# Recognition of a Mor Domain Protein by an Antibody Fv

The target was a bacterial protein containing a Mor transcription activator domain. The site lay on a short loop and the helices around it, a surface combining exposed backbone, hydrophobic patches and charged side chains.

Target sequence: MGYVKAGDVLPAELLDAVQRYADGVYLYIPRRGDSRKKWGEANCSREQLARRNREICDKYADGVPVSVLAETYFLSGKRIYKIIADRLKTERV

Starting Fv sequence: VH: EVQLVQSGAEVKKPGSSVKVSCKASGGTLSNTYISWVRQAPGQGLEWMGGIYPSRGKANYAQKFQGRVTITADESTSTAYMELSSLRSEDTAVYYCARYSSSGKKLSSWGQGTLVTVSS VL: NFMLTQPHSVSESPGKTVTISCTRSSGIIDPLALYWYQQRPGSAPTTVIYRGDKRASGVPDRFSGSIDSSSNSASLTISGLKTEDEADYYCQSRDMINDAEVFGGGTKLTVL

Structure prediction before any mutation:
């Protein structure tokens, strides 16, 4: 079983809830008999992803290393760099 | 607010090691990055490395890789920096620091620990 | 790898305004993790500015920070200069690629 990014498969709300209990770890999620992605959750996922990305940037600003953020949010270091870089574009005057 | 209190000054011989402690009071080290910075006499600030204790993960400046070991003990809210194979150019004040960008808490610097390396 | 370049020293008279620059040598200057520190002789540094332009608690409003993207630099400005402002000032940012902290070389401010 390969590594799967939690942010790509879970709604941000659920990811936040999981992180209250198991922040910065790898979790095995057993298969269920029936699973499907709802297209409507894509809109909620955009809001949840935006909130996640703000949290990443805030933690980065507080000194948290990129390598730690990558582990915490189940993202590649390159993805973390892009999130921070995109935030810098919006915060530049 | 969180204060960082460091261990006292030390005088060391070349080739020995020193271990400086940094205790957080008024808070914990959980979810906090602790940085180690030194300043040789008359010189600027030089980053050595740091640790994120809740993940047990330390990172180091390339210059100090192999000579510095940074650890933490969450139960005592204390971070440690150990520098080995000391040389006279390692004479400096060693600081621990915690950064905050949230506006609710100030970044904190320890009071500094003078380490003198002399024959 | 990048450097943060500051002037070695600046001086100005009480009541005047001084600006200390901090120029990033490569890559885009990062206001998100940009700090300014004040260090008086014999003392530990203290934070003056965080996030490039926000004053730390207890810092007088005559201290301000700014970013100039066209010159890829940050600035610390002190207006109404006082003799107690005489200190060394350091900017600091982070190298995202190497997970490293980068300090500027420091600026000695003399108040004549």
């Amino acid at each position: 079983m390969g590594y799967v990014k939690a942010g790509d498969v879970l709604p941000a709300e659920l990811l936040d809830a999981v992180q209250r209990y198991a922040d910065g770890v790898y979790l095995y999620i057993p298969r269920r008999g029936d699973s499907r992605k709802k297209w409507g959750e894509a809109n909620c996922s955009r809001e949840q992803l935006a909130r996640r990305n703000r949290e990443i940037c805030d933690k980065y600003a507080d000194g948290v290393p990129v390598s730690v953020l990558a582990e915490t949010y189940f993202l590649s270091g390159k993805r973390i760099y892009k999130i921070i870089a995109d935030r810098l574009k919006t915060e530049r005057v | 607010e969180v204060q960082l209190v460091q261990s006292g000054a030390e005088v060391k011989k070349p080739g020995s090691s020193v271990k400086v402690s940094c205790k957080a009071s008024g808070g914990t080290l959980s979810n906090t990055y602790i940085s180690w910075v030194r300043q040789a006499p008359g010189q600027g600030l030089e980053w050595m490395g740091g640790i994120y204790p809740s993940r047990g993960k330390a990172n180091y400046a390339q210059k100090f890789q192999g000579r510095v070991t940074i650890t933490a003990d969450e139960s005592t809210s204390t971070a440690y920096m150990e520098l080995s194979s000391l040389r006279s150019e390692d004479t400096a004040v060693y600081y621990c620091a915690r950064y905050s960008s949230s506006g609710k808490k100030l970044s904190s610097w320890g009071q500094g620990t003078l380490v003198t390396v002399s024959s | 790898n990048f450097m943060l370049t500051q002037p070695h020293s600046v001086s100005e008279s009480p009541g005047k305004t001084v600006t200390i620059s901090c120029t990033r040598s490569s890559g885009i200057i990062d206001p998100l993790a940009l700090y300014w520190y004040q260090q008086r002789p014999g003392s530990a540094p203290t934070t003056v500015i965080y996030r490039g332009d926000k004053r730390a608690s207890g810092v007088p409003d005559r201290f301000s920070g700014s970013i100039d993207s066209s010159s890829n630099s940050a600035s610390l400005t002190i207006s109404g200069l006082k003799t107690e402002d005489e200190a060394d000032y350091y900017c600091q940012s982070r190298d995202m690629i190497n997970d490293a902290e980068v300090f500027g070389g420091g600026t000695k401010l003399t108040v004549l």

All structures and binding effects described here were predicted by computation, and none was measured. Binder residues carry the label VH or VL, and unlabelled residues belong to the target. Numbering runs sequentially along each chain and follows no antibody scheme.

In the starting model, the target loop from Gly63 to Pro65 lay between the two variable domains. VH reached Asp62, Val68 and Glu71 on the flanking helices, while VL gathered around Tyr60 and extended to Val66 and Ser67.

## Tyr60 and the adjoining loop

The first design, VL Arg94His in CDR-L3, left predicted binding about the same. The arginine had hydrogen-bonded to the backbone of Tyr60 and Val64 and rested against Tyr60 and Gly63. The shorter histidine gave up the Val64 bond, kept the rest and added contact with Ala61. The starting Fv remained the parent sequence, the best so far and the basis for the next design.

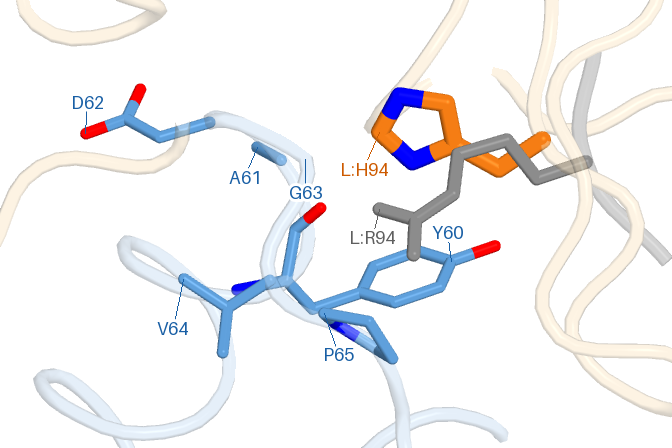
VL Arg94His beside target residues Tyr60 to Pro65, with the old side chain in gray, the new one in orange and the target's residues in blue. The close-ups each come from a single predicted structure, whose polar contacts are dashed; only those that persist from model to model count as bonds in the text.

Combining VL Leu32Lys with VL Arg94Ile gave a far poorer predicted binder. The CDR-L1 leucine had lain against Cys57, Tyr60 and Ala61, a largely nonpolar surface that may not welcome a charge, and an isoleucine side chain could not replace the arginine's hydrogen bonds. Either substitution could have been responsible, and the variant could not be placed reliably on the target.

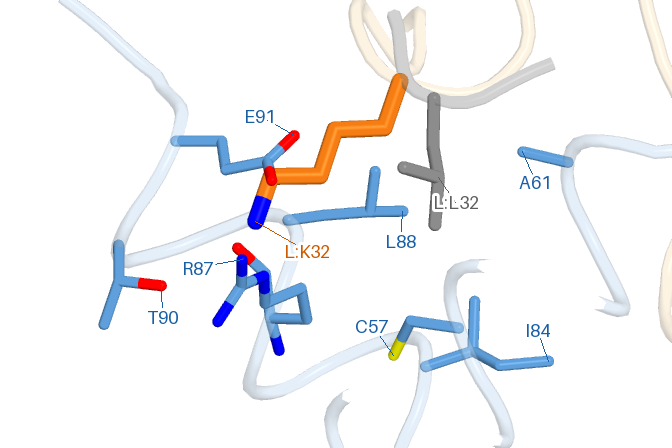
VL Leu32Lys, with the variant overlaid on the earlier design's pose, near target Cys57, Ala61, Arg87 and Leu88.

A design with VH Tyr33Pro and VL Arg51Tyr was a poorer predicted binder than the parent sequence. The CDR-H1 tyrosine had covered Gly63, Val64 and Pro65, and the CDR-L2 arginine had formed a salt bridge with Asp58. Losing the broad ring or the charge pair was a plausible cause, but the new binding geometry was too uncertain to interpret.

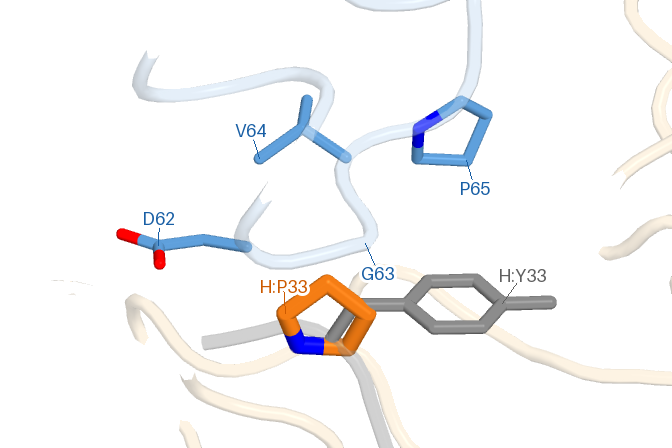
VH Tyr33Pro with target Asp62, Gly63, Val64 and Pro65.

VL Glu101Gln made no appreciable difference to predicted binding. The CDR-L3 glutamate had no persistent contact with the target, and its neutral counterpart only grazed Gly63, while VL Leu32 lost contact with Ala61. The parent sequence was kept.

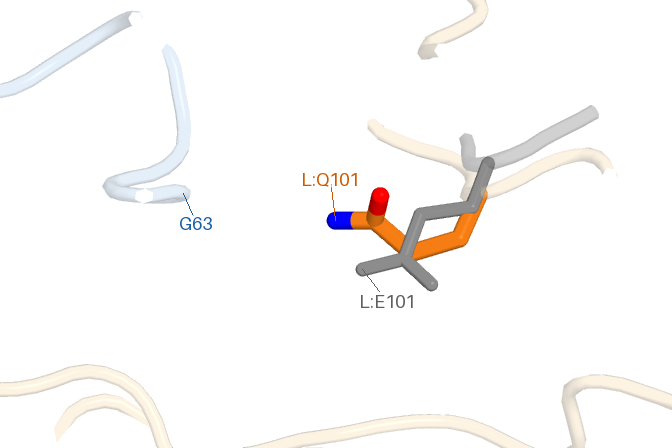
VL Glu101Gln beside target Gly63.

With VL Arg94Asn, the Fv was neither a better nor a poorer predicted binder, and the parent sequence stood. Asparagine retained the packing and backbone hydrogen bond at Tyr60 but lost Gly63 and Val64. Elsewhere, VH Arg55 gained contact with Val68 and VL Leu32 with Glu91. Like histidine, the amide could donate a hydrogen bond, which suggested that the position did not need arginine's length or charge.

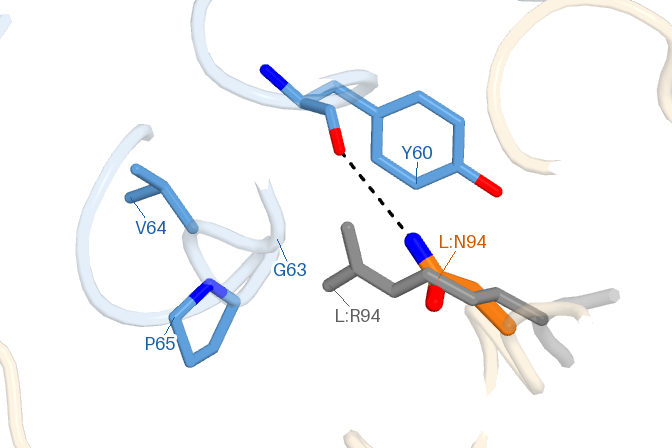
VL Arg94Asn with target Tyr60, Gly63, Val64 and Pro65.

## CDR-L3 from Tyr60 to Ser67

VL Asp99His produced a far poorer predicted binder. The aspartate had sat against Pro65 and Val66, hydrogen-bonding to the backbone of Val66 and Ser67 and to the Ser67 side chain. Val66 and Ser67 began a helix, where unpaired backbone NH groups generally suit a carboxylate. Histidine probably could not fill that capping role, although no dependable pose was available to show it.

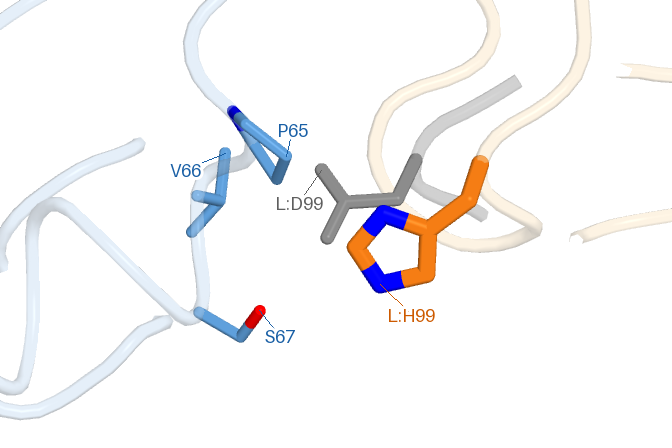
VL Asp99His beside target Pro65, Val66 and Ser67.

The pairing of VL Pro31Ile with VL Asp99Glu was a better predicted binder and became the parent sequence. Glutamate preserved the hydrogen bonds to Val66 and Ser67 from a longer side chain. In CDR-L1, isoleucine met Glu91 where proline had met Leu88. VL Ser69 gained a hydrogen bond to Arg92, while some contacts lapsed, including the bond from VL Arg94 to Val64. This design alone could not divide the credit between its substitutions.

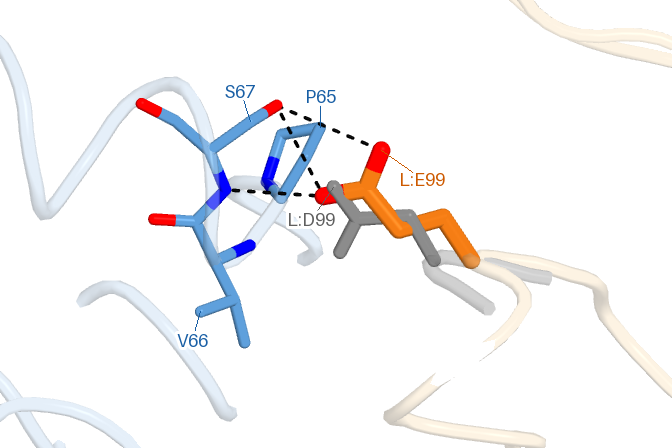
VL Asp99Glu beside target Pro65, Val66 and Ser67.

On this background, VL Arg94His yielded a better predicted binder and was carried forward. The arginine had by now been engaging only Tyr60, whereas histidine hydrogen-bonded to the backbone of Tyr60, Ala61 and Gly63 and nestled against Tyr60 and Gly63. Gains elsewhere included contact between VL Ile97 and Tyr81. The same substitution had been neutral in the starting Fv, so the intervening changes may have created a setting that suited the compact ring.

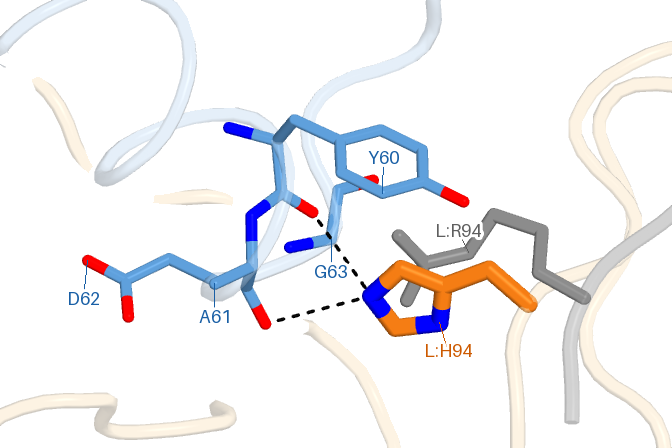
VL Arg94His with target Tyr60, Ala61, Asp62 and Gly63.

The reversion VL Glu99Asp made the Fv a poorer predicted binder. Both acids touched Pro65 and formed the same hydrogen bonds to Val66 and Ser67, so their own contacts did not explain the difference. Among the shifts elsewhere, VH Ser101 lost its side-chain bond to Asp62 and VL Ile97 left Tyr81, although VL Met96 gained a backbone bond to that tyrosine. Glutamate's extra methylene may have let the rest of the Fv settle more favorably.

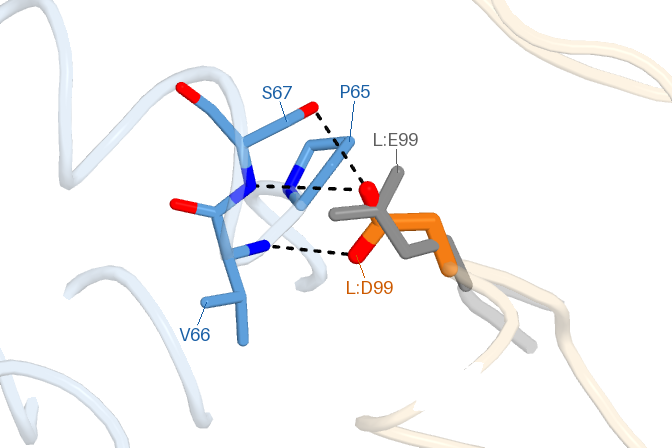
VL Glu99Asp beside target Pro65, Val66 and Ser67.

VL Ala100Ser together with VL Glu101Gln gave a better predicted binder, and both entered the parent sequence. Direct contacts offered little explanation: before and after, VL position 100 had no lasting contact with the target and VL position 101 merely brushed Gly63. VH Asn59 newly met Pro65, so an indirect effect through loop shape or charge was possible. The glutamine alone had been neutral, but on a different background, leaving the credit unresolved.

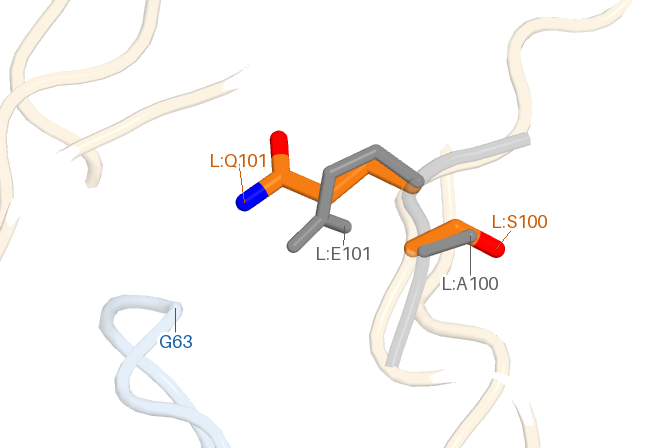
VL Ala100Ser and VL Glu101Gln with target Gly63.

## The flanking helices

The design carrying VH Tyr52Phe and VL Glu99Thr was a far poorer predicted binder. In CDR-H2, phenylalanine lay against Val64 and Val68 just as tyrosine had. Threonine still touched Pro65 but lost the hydrogen bonds to Val66 and Ser67, and VL Ile97 parted from Tyr81. The missing helix cap was the likelier cause, though neither substitution was tested alone.

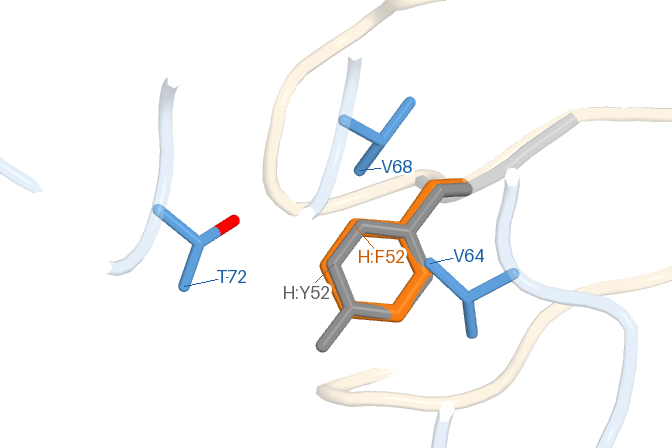
VH Tyr52Phe, with the old binder overlaid on the new pose, near target Val64, Val68 and Thr72.

Introducing VL Leu32Ile and VL Arg51Tyr resulted in a poorer predicted binder. Isoleucine kept the leucine's contacts with Tyr60, Arg87 and Leu88 and added Ala61. Tyrosine also touched Ala61 and removed a positive charge from near Arg87, but it replaced the Asp58 salt bridge with a hydrogen bond. The charge pair may have been worth more than those gains, although a cost from the β-branched isoleucine could not be excluded.

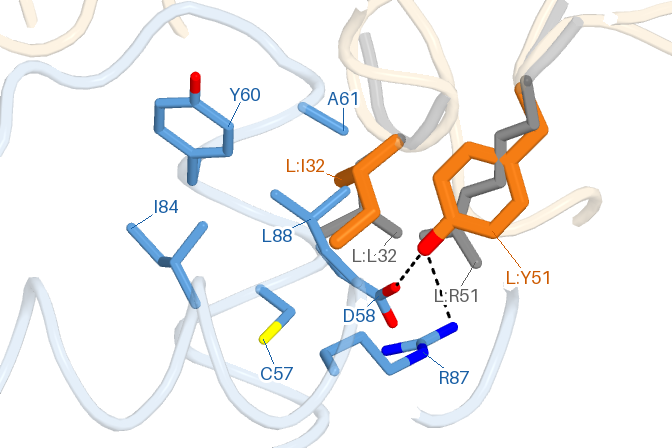
VL Leu32Ile and VL Arg51Tyr among target Asp58, Tyr60, Ala61, Arg87 and Leu88.

VH Asn59Arg with VH Ser101Ile also made a poorer predicted binder. Arginine exchanged the asparagine's contact with Pro65 for a hydrogen bond to Ser67, and VH Lys57 lost contact with Val68. In CDR-H3, isoleucine kept the backbone bond to Asp62 but lost the one from the serine hydroxyl, instead placing hydrocarbon against Asp58 and Asp62. Covering carboxylates without a polar partner is generally costly and may have contributed here.

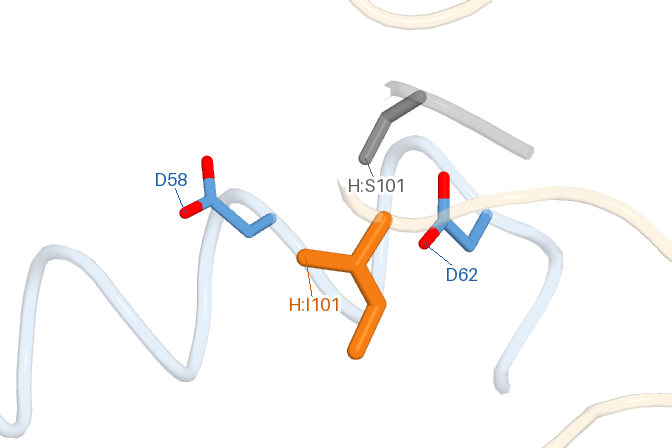
VH Ser101Ile, with the old binder overlaid on the new pose, near target Asp58 and Asp62.

After VH Tyr52Trp and VH Tyr99Lys, predicted binding was essentially unchanged, and neither substitution was retained. The larger indole added Lys59 and Thr72 to the existing contacts with Val64 and Val68. Lysine leaned on Asp62 as tyrosine had, without forming a salt bridge. Meanwhile, VH Arg55 traded its salt bridge with Glu71 for a hydrogen bond to Thr72, and VH Tyr33 exchanged Pro65 for Asp62. Gains and losses may have cancelled.

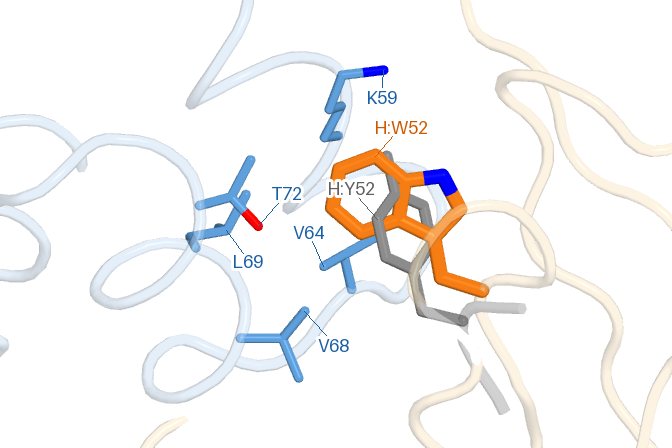
VH Tyr52Trp with target Lys59, Val64, Val68 and Thr72.

VH Ser100Arg combined with VL Glu99Leu left the Fv a far poorer predicted binder. Arginine formed a salt bridge with Asp62, which serine had scarcely reached. Leucine, however, only skimmed Pro65, Val66 and Ser67, with none of the glutamate's hydrogen bonds, and VL Ile97 again lost Tyr81. The new charge pair apparently could not make up for the uncapped helix.

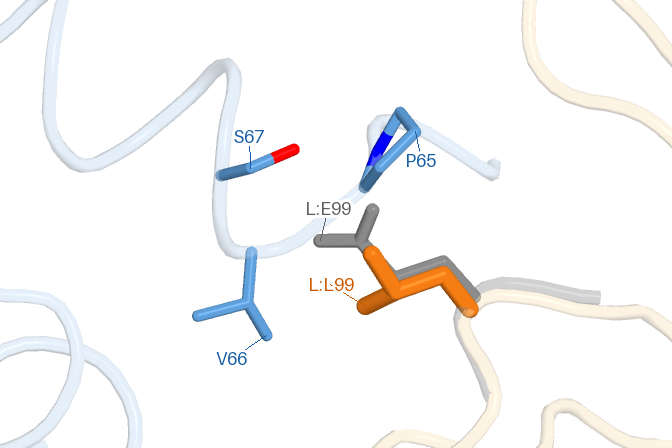
VL Glu99Leu beside target Pro65, Val66 and Ser67.

## The interface as a whole

The best design carried VL Pro31Ile, Arg94His, Asp99Glu, Ala100Ser and Glu101Gln, with VH unchanged. It was a far better predicted binder than the starting Fv, and its interface was modelled with moderate confidence.

Final Fv sequence: VH: EVQLVQSGAEVKKPGSSVKVSCKASGGTLSNTYISWVRQAPGQGLEWMGGIYPSRGKANYAQKFQGRVTITADESTSTAYMELSSLRSEDTAVYYCARYSSSGKKLSSWGQGTLVTVSS VL: NFMLTQPHSVSESPGKTVTISCTRSSGIIDILALYWYQQRPGSAPTTVIYRGDKRASGVPDRFSGSIDSSSNSASLTISGLKTEDEADYYCQSHDMINESQVFGGGTKLTVL

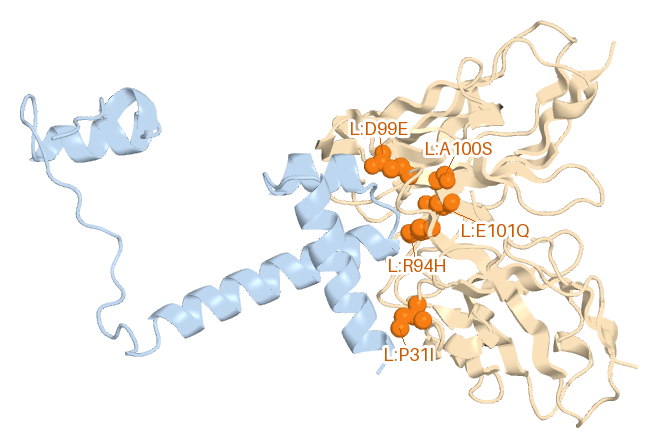
The whole final complex, with the target in pale blue, the binder in pale orange and the side chains that differ from the start as orange spheres.

The predictions most clearly favored a carboxylate at VL position 99, facing the start of the helix at Val66 and Ser67, with glutamate preferred to aspartate. Every design with histidine, threonine or leucine there was a far poorer predicted binder, though only histidine was tested alone. At VL position 94, they favored a hydrogen-bond donor for the Tyr60 backbone, with histidine preferred to arginine once VL Ile31 and Glu99 were present. VL Ile31, Ser100 and Gln101 belonged to improved designs, but their individual value remained unproven.

Around this center, the favored interface set VL Leu32 and Met96 against Tyr60 and its neighbors, and aromatic rings at VH positions 33 and 52 over Val64, Pro65 and Val68. It met the target's acids with polar partners: VL Arg51 for Asp58, VH Ser101 for Asp62, and VH Arg55 and Lys57 for Glu71. On the weaker evidence of paired substitutions, the predictions argued against a charge at VL position 32, proline at VH position 33, and trading the partners of Asp58 and Asp62 for more hydrophobic side chains. Overall, they favored preserving well-matched hydrogen bonds and charge pairs over simply adding contact.